# Redesigning a minibinder against a HicA toxin

The target is a bacterial HicA family toxin from a type II toxin-antitoxin system: MGSYEKIWQKIIDGNSDANIDFEDICKLLQKIGFEMRVKGSHHIFRMDGVEERINVQKDGAKAKPYQVRQIRKVLILNKLKEKL

The starting binder has 73 residues: MTREEYYEMFMSIKDSSDFLDLLKELYGDGFISEDEAGDLIFAYLNHKKVSDDEAVELYDGFEEFAKWHKANQ

This is the structural model for those sequences.
Amino acid sequence: MGSYEKIWQKIIDGNSDANIDFEDICKLLQKIGFEMRVKGSHHIFRMDGVEERINVQKDGAKAKPYQVRQIRKVLILNKLKEKL
Amino acid sequence: MTREEYYEMFMSIKDSSDFLDLLKELYGDGFISEDEAGDLIFAYLNHKKVSDDEAVELYDGFEEFAKWHKANQ
């Protein structure tokens, strides 16, 4: 399993939401095709064909758990595994 | 109040600062969880198509209140 697939699976499993590395999320979303904008501590991701915007903030080296849950919903709803 | 009634109430709010004030009140009083508040912010951003600046303000405002609230339990 490649590194991006491991990050994907960790997010989709929903068992590690407090323990997802912020940088891993940013790398995964950009690999999928999201464009990233930085506003202060916020990293905002948008992608043509995806209605929802994704907002991620650091919590130390990790992402905030509720934002991980939002990301999981976006990944599933938009079937973004196909882009990985 | 049911979750559907909370959702409809929040989505009817036109001003994002009023949305945030109500969100903090209900979270602080224990009527909604942190997860539910995050879900409401996410829904509001996409429902109202608020600017990226407004989105940052909503998340930051709630997060700072939640941090303060947890520290003062």
């Amino acid at each position: 399993m490649g590194s991006y697939e491991k990050i994907w699976q960790k997010i989709i499993d929903g068992n590690s939401d407090a323990n997802i590395d912020f940088e891993d999320i940013c790398k995964l979303l950009q690999k999928i095709g999201f464009e990233m904008r930085v506003k202060g501590s916020h990293h905002i991701f948008r992608m043509d064909g995806v209605e929802e915007r994704i907002n991620v903030q650091k919590d130390g080296a990790k992402a905030k758990p509720y934002q991980v849950r939002q990301i999981r919903k976006v990944l599933i709803l938009n079937k973004l595994k196909e882009k990985l | 109040m049911t979750r559907e009634e909370y959702y409809e109430m929040f989505m009817s709010i036109k001003d994002s600062s009023d949305f945030l004030d109500l969100l903090k009140e209900l979270y602080g009083d224990g009527f909604i969880s942190e997860d539910e508040a995050g879900d409401l912010i996410f829904a509001y951003l996409n429902h109202k198509k608020v600017s990226d600046d407004e989105a940052v303000e909503l998340y930051d405002g709630f997060e700072e209140f939640a941090k303060w609230h947890k520290a003062n339990q």

The site is largely basic. Binder helix 3 lies along a target helix bearing Tyr66, Arg69, Gln70, Lys73 and Val74. Binder helix 4 covers target strands bearing Arg37, Lys39, His42, Ile44, Arg46, Asn55 and Gln57, and a target loop adds Glu51, Glu52 and Arg53.

All structures and outcomes here are computed, and none is confirmed by experiment. Each mutant is built from and compared with the incumbent, the best design so far.

1. D52Q replaces a binder aspartate that forms salt bridges with target Arg37, Arg46 and Arg53 and rests against Lys39 and Ile44. Relative to the incumbent, it makes the predicted interaction far weaker and is discarded. The complex cannot be modelled reliably, but a neutral amide is presumably a poor partner for clustered arginines.

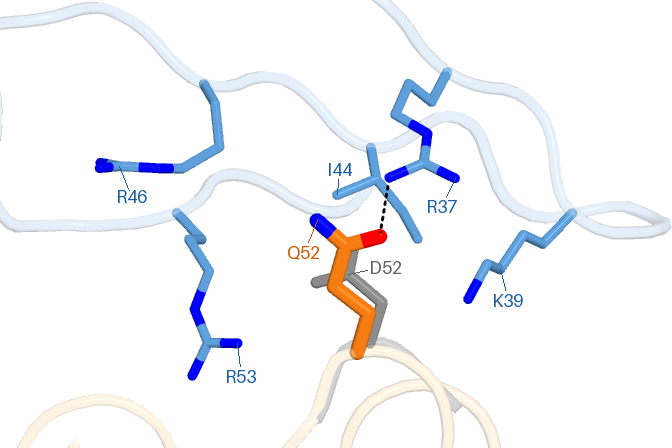
D52Q is shown with the old side chain gray, the new one orange, and target residues including Arg37, Arg46 and Arg53 blue. Only one of the repeated predictions is pictured each time, with dashes for its possible hydrogen bonds; the text counts only contacts that most of the models share.

2. D39F, D52A and D53N remove the acids paired, respectively, with target Lys73, the arginine cluster and Lys39. The mutant is predicted to bind far worse and is dropped. No dependable binding geometry emerges. Lost charge complementarity is a plausible cause, though the replacements cannot be judged separately.

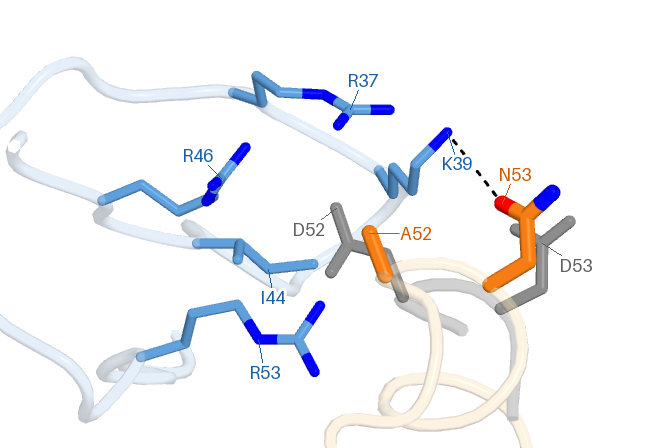
D52A and D53N are shown with target Arg37, Lys39, Arg46 and Arg53.

3. D39N neutralizes the binder's partner for target Lys73. This mutant is expected to bind about as strongly, so the incumbent stays. The asparagine only grazes target Gln70 and Lys73, which suggests that the salt bridge contributes little.

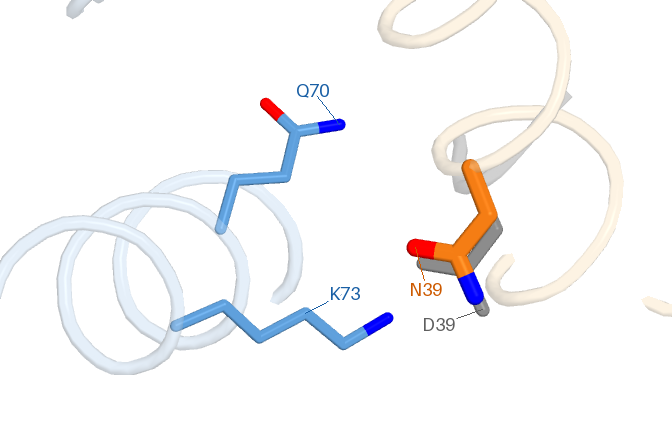
D39N is shown with target Gln70 and Lys73.

4. D39E lengthens that same acid, V56Y replaces a valine against target Lys39 and His42, and Y59L replaces a tyrosine that touches target Asn55 and Tyr66 and hydrogen-bonds to Gln70. With these included, the binder is predicted to underperform the incumbent, which stays. Its placement is uncertain, so crowding at binder position 56 and loss of the tyrosine's contacts are only possible explanations.

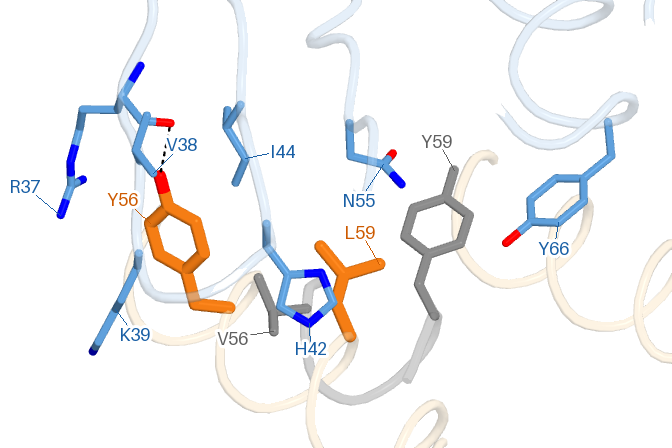
V56Y and Y59L are shown with target Lys39, His42, Asn55 and Tyr66.

5. E63D shortens a glutamate that lies against target Lys64 and hydrogen-bonds to Tyr66. Under this replacement, predicted binding is far better, and the mutant becomes the incumbent. Binder Asp63 keeps those contacts, adds a salt bridge to target Lys64 and nestles against Tyr66, while binder Tyr59 settles onto target Gln70. The shorter side chain apparently fits well enough to outweigh salt bridges lost at target Arg37 and Arg69.

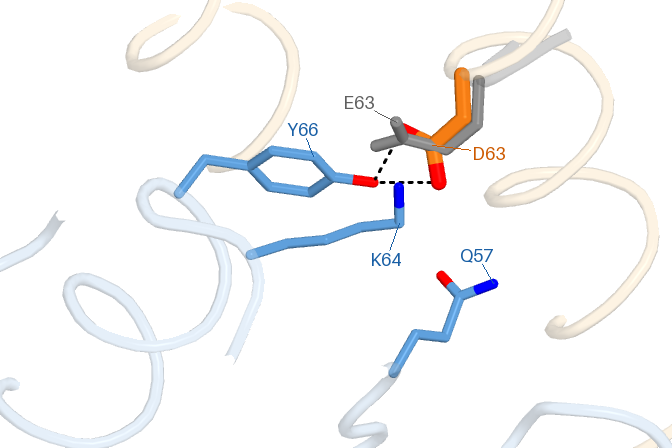
E63D is shown with target Gln57, Lys64 and Tyr66.

6. L45V trims a leucine against target Arg53, E57W alters a position without steady target contact, and D63E restores glutamate beside target Lys64 and Tyr66. The binder bearing them falls far below the incumbent in the prediction and is discarded. The valine scarcely reaches target Arg53, the glutamate bridges to Lys64 but trades Tyr66 for Gln57, and binder Tyr59 loses target Gln70. Looser packing may be responsible.

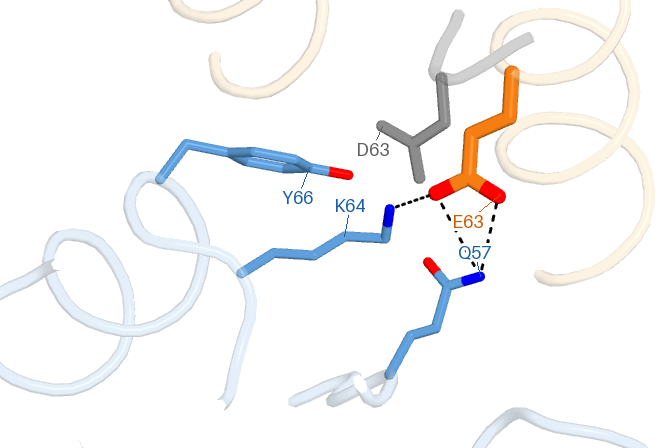
D63E is shown with target Gln57, Lys64 and Tyr66.

7. D39S removes an acid now paired with target Arg69 and Lys73, D53Q removes one paired with target Lys39, and F62W enlarges a ring grazing target Tyr66. Together they make the modelled interaction far weaker and are not kept. The serine hydrogen-bonds to target Lys73, while the glutamine and tryptophan make only marginal contact. Reduced negative charge may contribute.

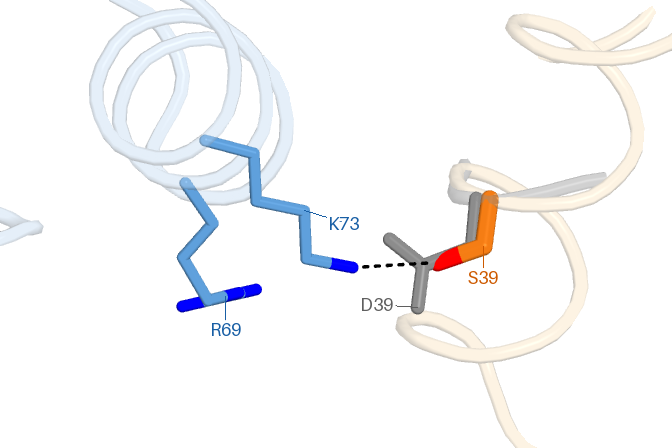
D39S is shown with target Arg69 and Lys73.

8. D18E lies away from the interface, G38Y replaces a glycine whose backbone hydrogen-bonds to target Gln70, and L45E replaces the leucine against target Arg53. The mutant is predicted to bind better and becomes the incumbent. The tyrosine keeps the backbone bond and leans on target Tyr66, the new Glu45 pairs with target Arg53, and salt bridges to Arg37 and Arg69 return. Aromatic packing, added charge or both could explain the gain.

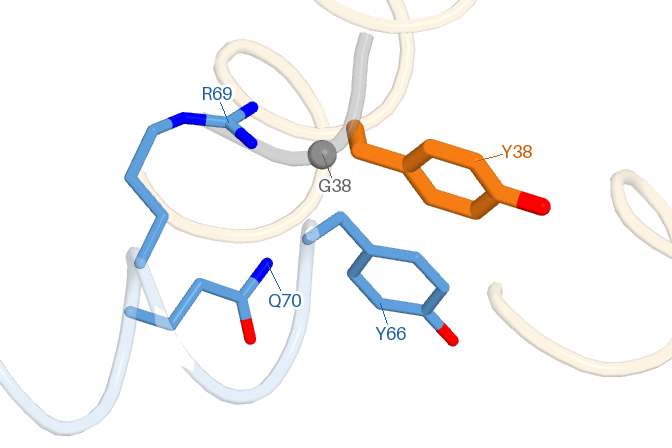
G38Y is shown with target Tyr66, Arg69 and Gln70.

9. F42S removes a ring seated among target Glu52, Gln70 and Val74. The mutant is expected to bind less strongly and is dropped. Serine only brushes target Gln70, probably leaving a gap where the ring buried nonpolar surface.

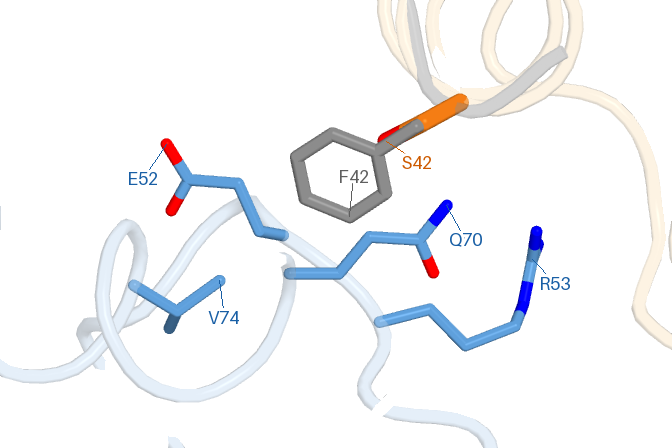
F42S is shown with target Glu52, Gln70 and Val74.

10. E45Y and D53E alter the salt-bridge partners of target Arg53 and Lys39, while D60R replaces an aspartate hydrogen-bonded to target His42 and Gln57. With these included, the binder is predicted to trail the incumbent badly, so none is kept. The lysine bridge survives, but the tyrosine offers only packing on target Arg53 and Asn55, and the arginine loses both hydrogen bonds. A more positive binder probably suits this basic site poorly.

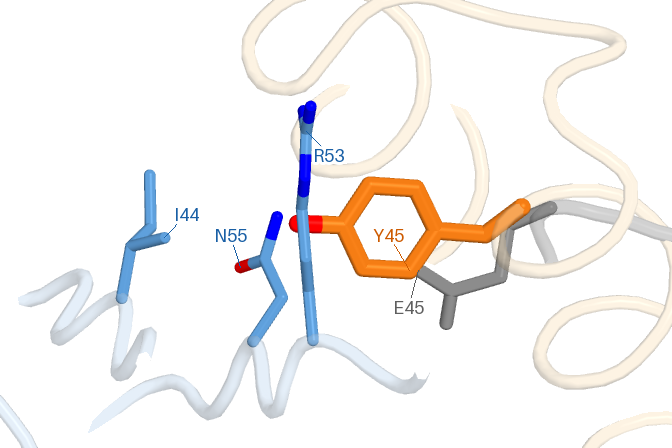
E45Y is shown with target Ile44, Arg53 and Asn55.

11. Y38G removes the ring against target Tyr66, F42Y adds a hydroxyl to the ring among target Glu52, Gln70 and Val74, and K48E reverses a charge with no steady target contact. Under these replacements, computed binding is far worse, and the incumbent stays. The glycine loses target Tyr66 and the new tyrosine loses Val74, so poorer packing along binder helix 3 is a likely cause.

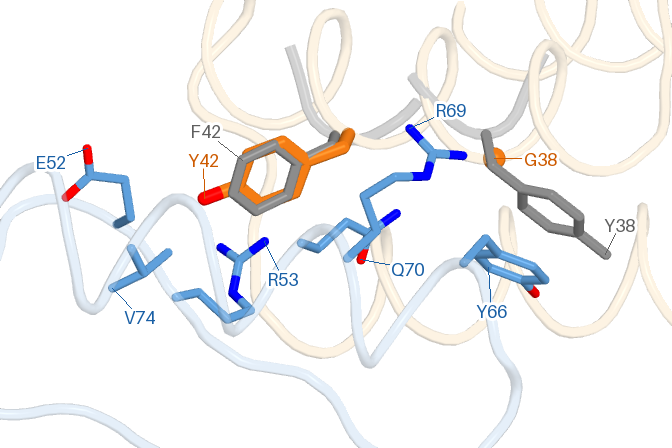
F42Y and Y38G are shown with target Glu52, Tyr66, Gln70 and Val74.

12. A55S replaces an alanine against target Arg53, E57A removes an acid without steady target contact, and D63N neutralizes the partner of target Lys64. The binder bearing them outperforms the incumbent in the prediction and succeeds it. The serine hydrogen-bonds to target Asn55 and the asparagine to target Gln57. These bonds may more than repay salt bridges lost at target Lys64 and Lys73, although no replacement can take sole credit.

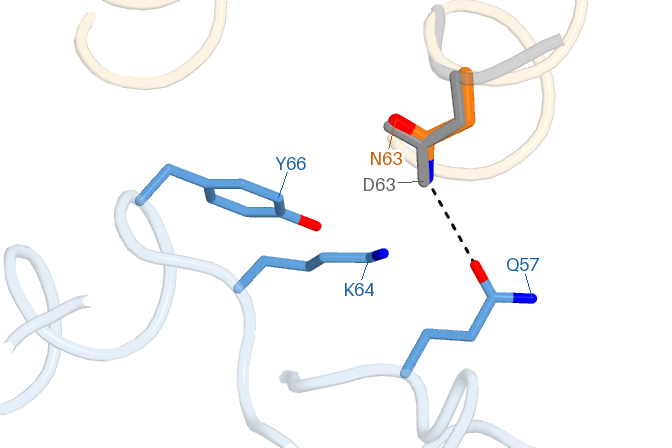
D63N is shown with target Gln57, Lys64 and Tyr66.

13. F42H changes the ring touching target Val74, D52F replaces the acid in the target's arginine cluster, and S55G removes the hydroxyl bonded to target Asn55. Relative to the incumbent, they make the predicted interaction far weaker and are discarded. The histidine bonds to the backbone of target Arg53 but leaves Val74, the phenylalanine touches the arginines without offsetting their charge, and the glycine loses the hydrogen bond. Any of these losses could contribute.

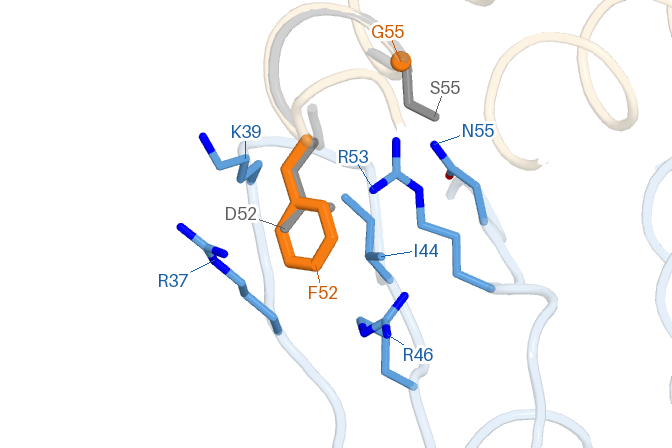
D52F and S55G are shown with target Arg37, Arg46, Arg53 and Asn55.

14. Y38S removes a ring against target Tyr66, E45D shortens the partner of target Arg53, and Y59M replaces the tyrosine touching target Asn55, Tyr66 and Gln70. The mutant is modelled to bind far worse and is dropped. The serine and aspartate keep their predecessors' contacts, but the methionine loses target Tyr66 and Gln70, and binder Asp35 releases target Arg69. A looser hold on the target helix may explain the result.

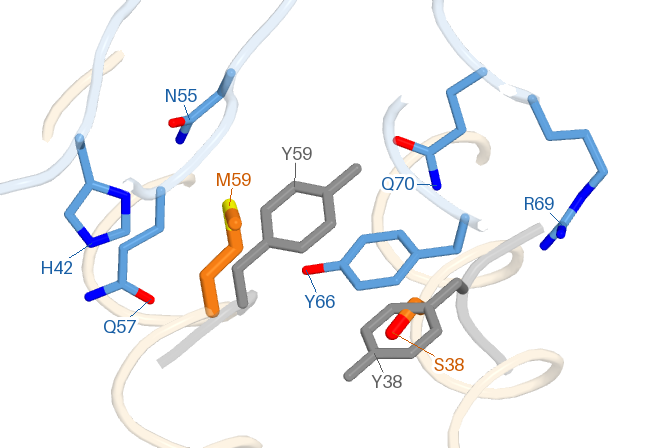
Y59M and Y38S are shown with target His42, Asn55, Tyr66 and Gln70.

15. D52F, now alone, replaces the aspartate paired with target Arg37, Arg46 and Arg53. The mutant is expected to bind far less strongly and is discarded. The ring lies against target Arg37, Ile44 and Arg53, but the aspartate's salt bridges vanish, as does that of binder Glu45. Packing apparently cannot substitute for charge here.

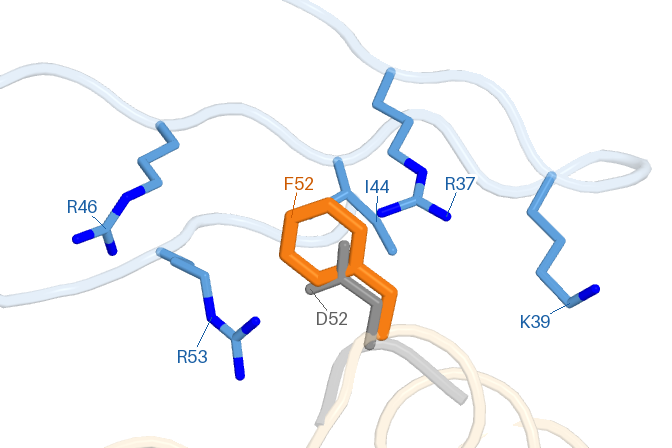
D52F is shown with target Arg37, Ile44, Arg46 and Arg53.

16. N46Q lengthens a residue touching target Glu52 and the Arg53 backbone, K49H replaces a lysine paired with target Glu51, and S55W replaces the serine bonded to target Asn55. With these included, the binder is predicted to underperform the incumbent, which stays. The tryptophan spreads over target Arg53, Ile54 and Asn55, but this seemingly fails to compensate for the hydrogen bonds and salt bridge lost at the replaced positions.

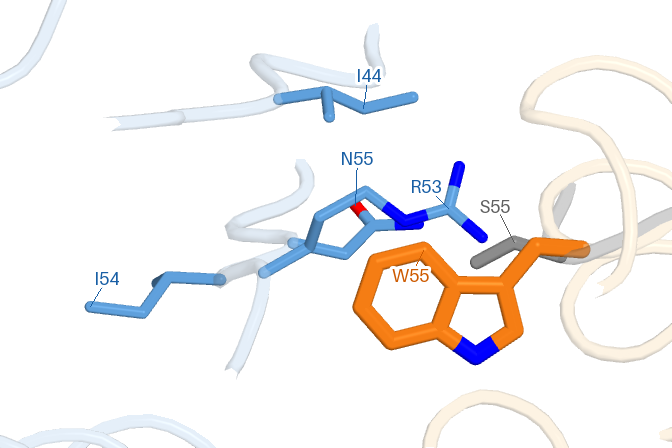
S55W is shown with target Arg53, Ile54 and Asn55.

The best design is mutant 12, which has a confidently modelled interface and is predicted to bind far better than the start. It carries D18E, G38Y, L45E, A55S, E57A and E63N: MTREEYYEMFMSIKDSSEFLDLLKELYGDGFISEDEAYDLIFAYENHKKVSDDESVALYDGFNEFAKWHKANQ

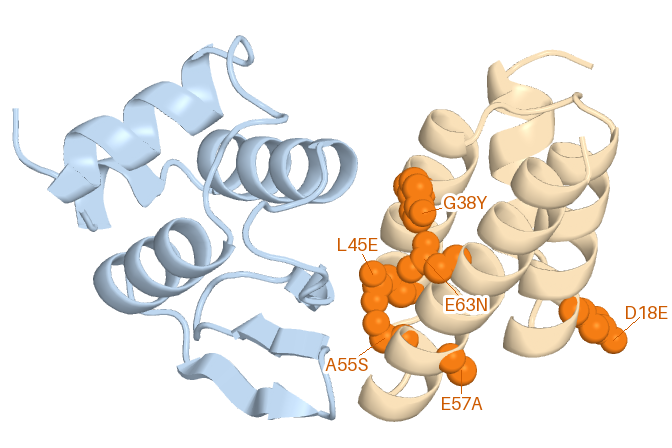
The final complex is shown with the target pale blue, the binder pale orange, and side chains that differ from the start as orange spheres.

The predictions favor an acidic binder face anchored by Asp52 in the target's arginine cluster, where either glutamine or phenylalanine is very costly. Placement of charge matters, since binder Asp39 can become asparagine with little effect. The predictions also favor Phe42 on the binder, against target Gln70 and Val74, and a short polar residue at binder position 63, where aspartate clearly beats glutamate and the best design has asparagine.

Evidence from combined replacements is less direct. On the binder, it favors tyrosines at 38 and 59 against target Tyr66, acids at 45, 53 and 60 facing target Arg53, Lys39 and His42, respectively, and a small hydrogen-bonding residue at 55. It argues against stripping several acids at once, removing interface rings, or exchanging well-placed polar contacts for bulk.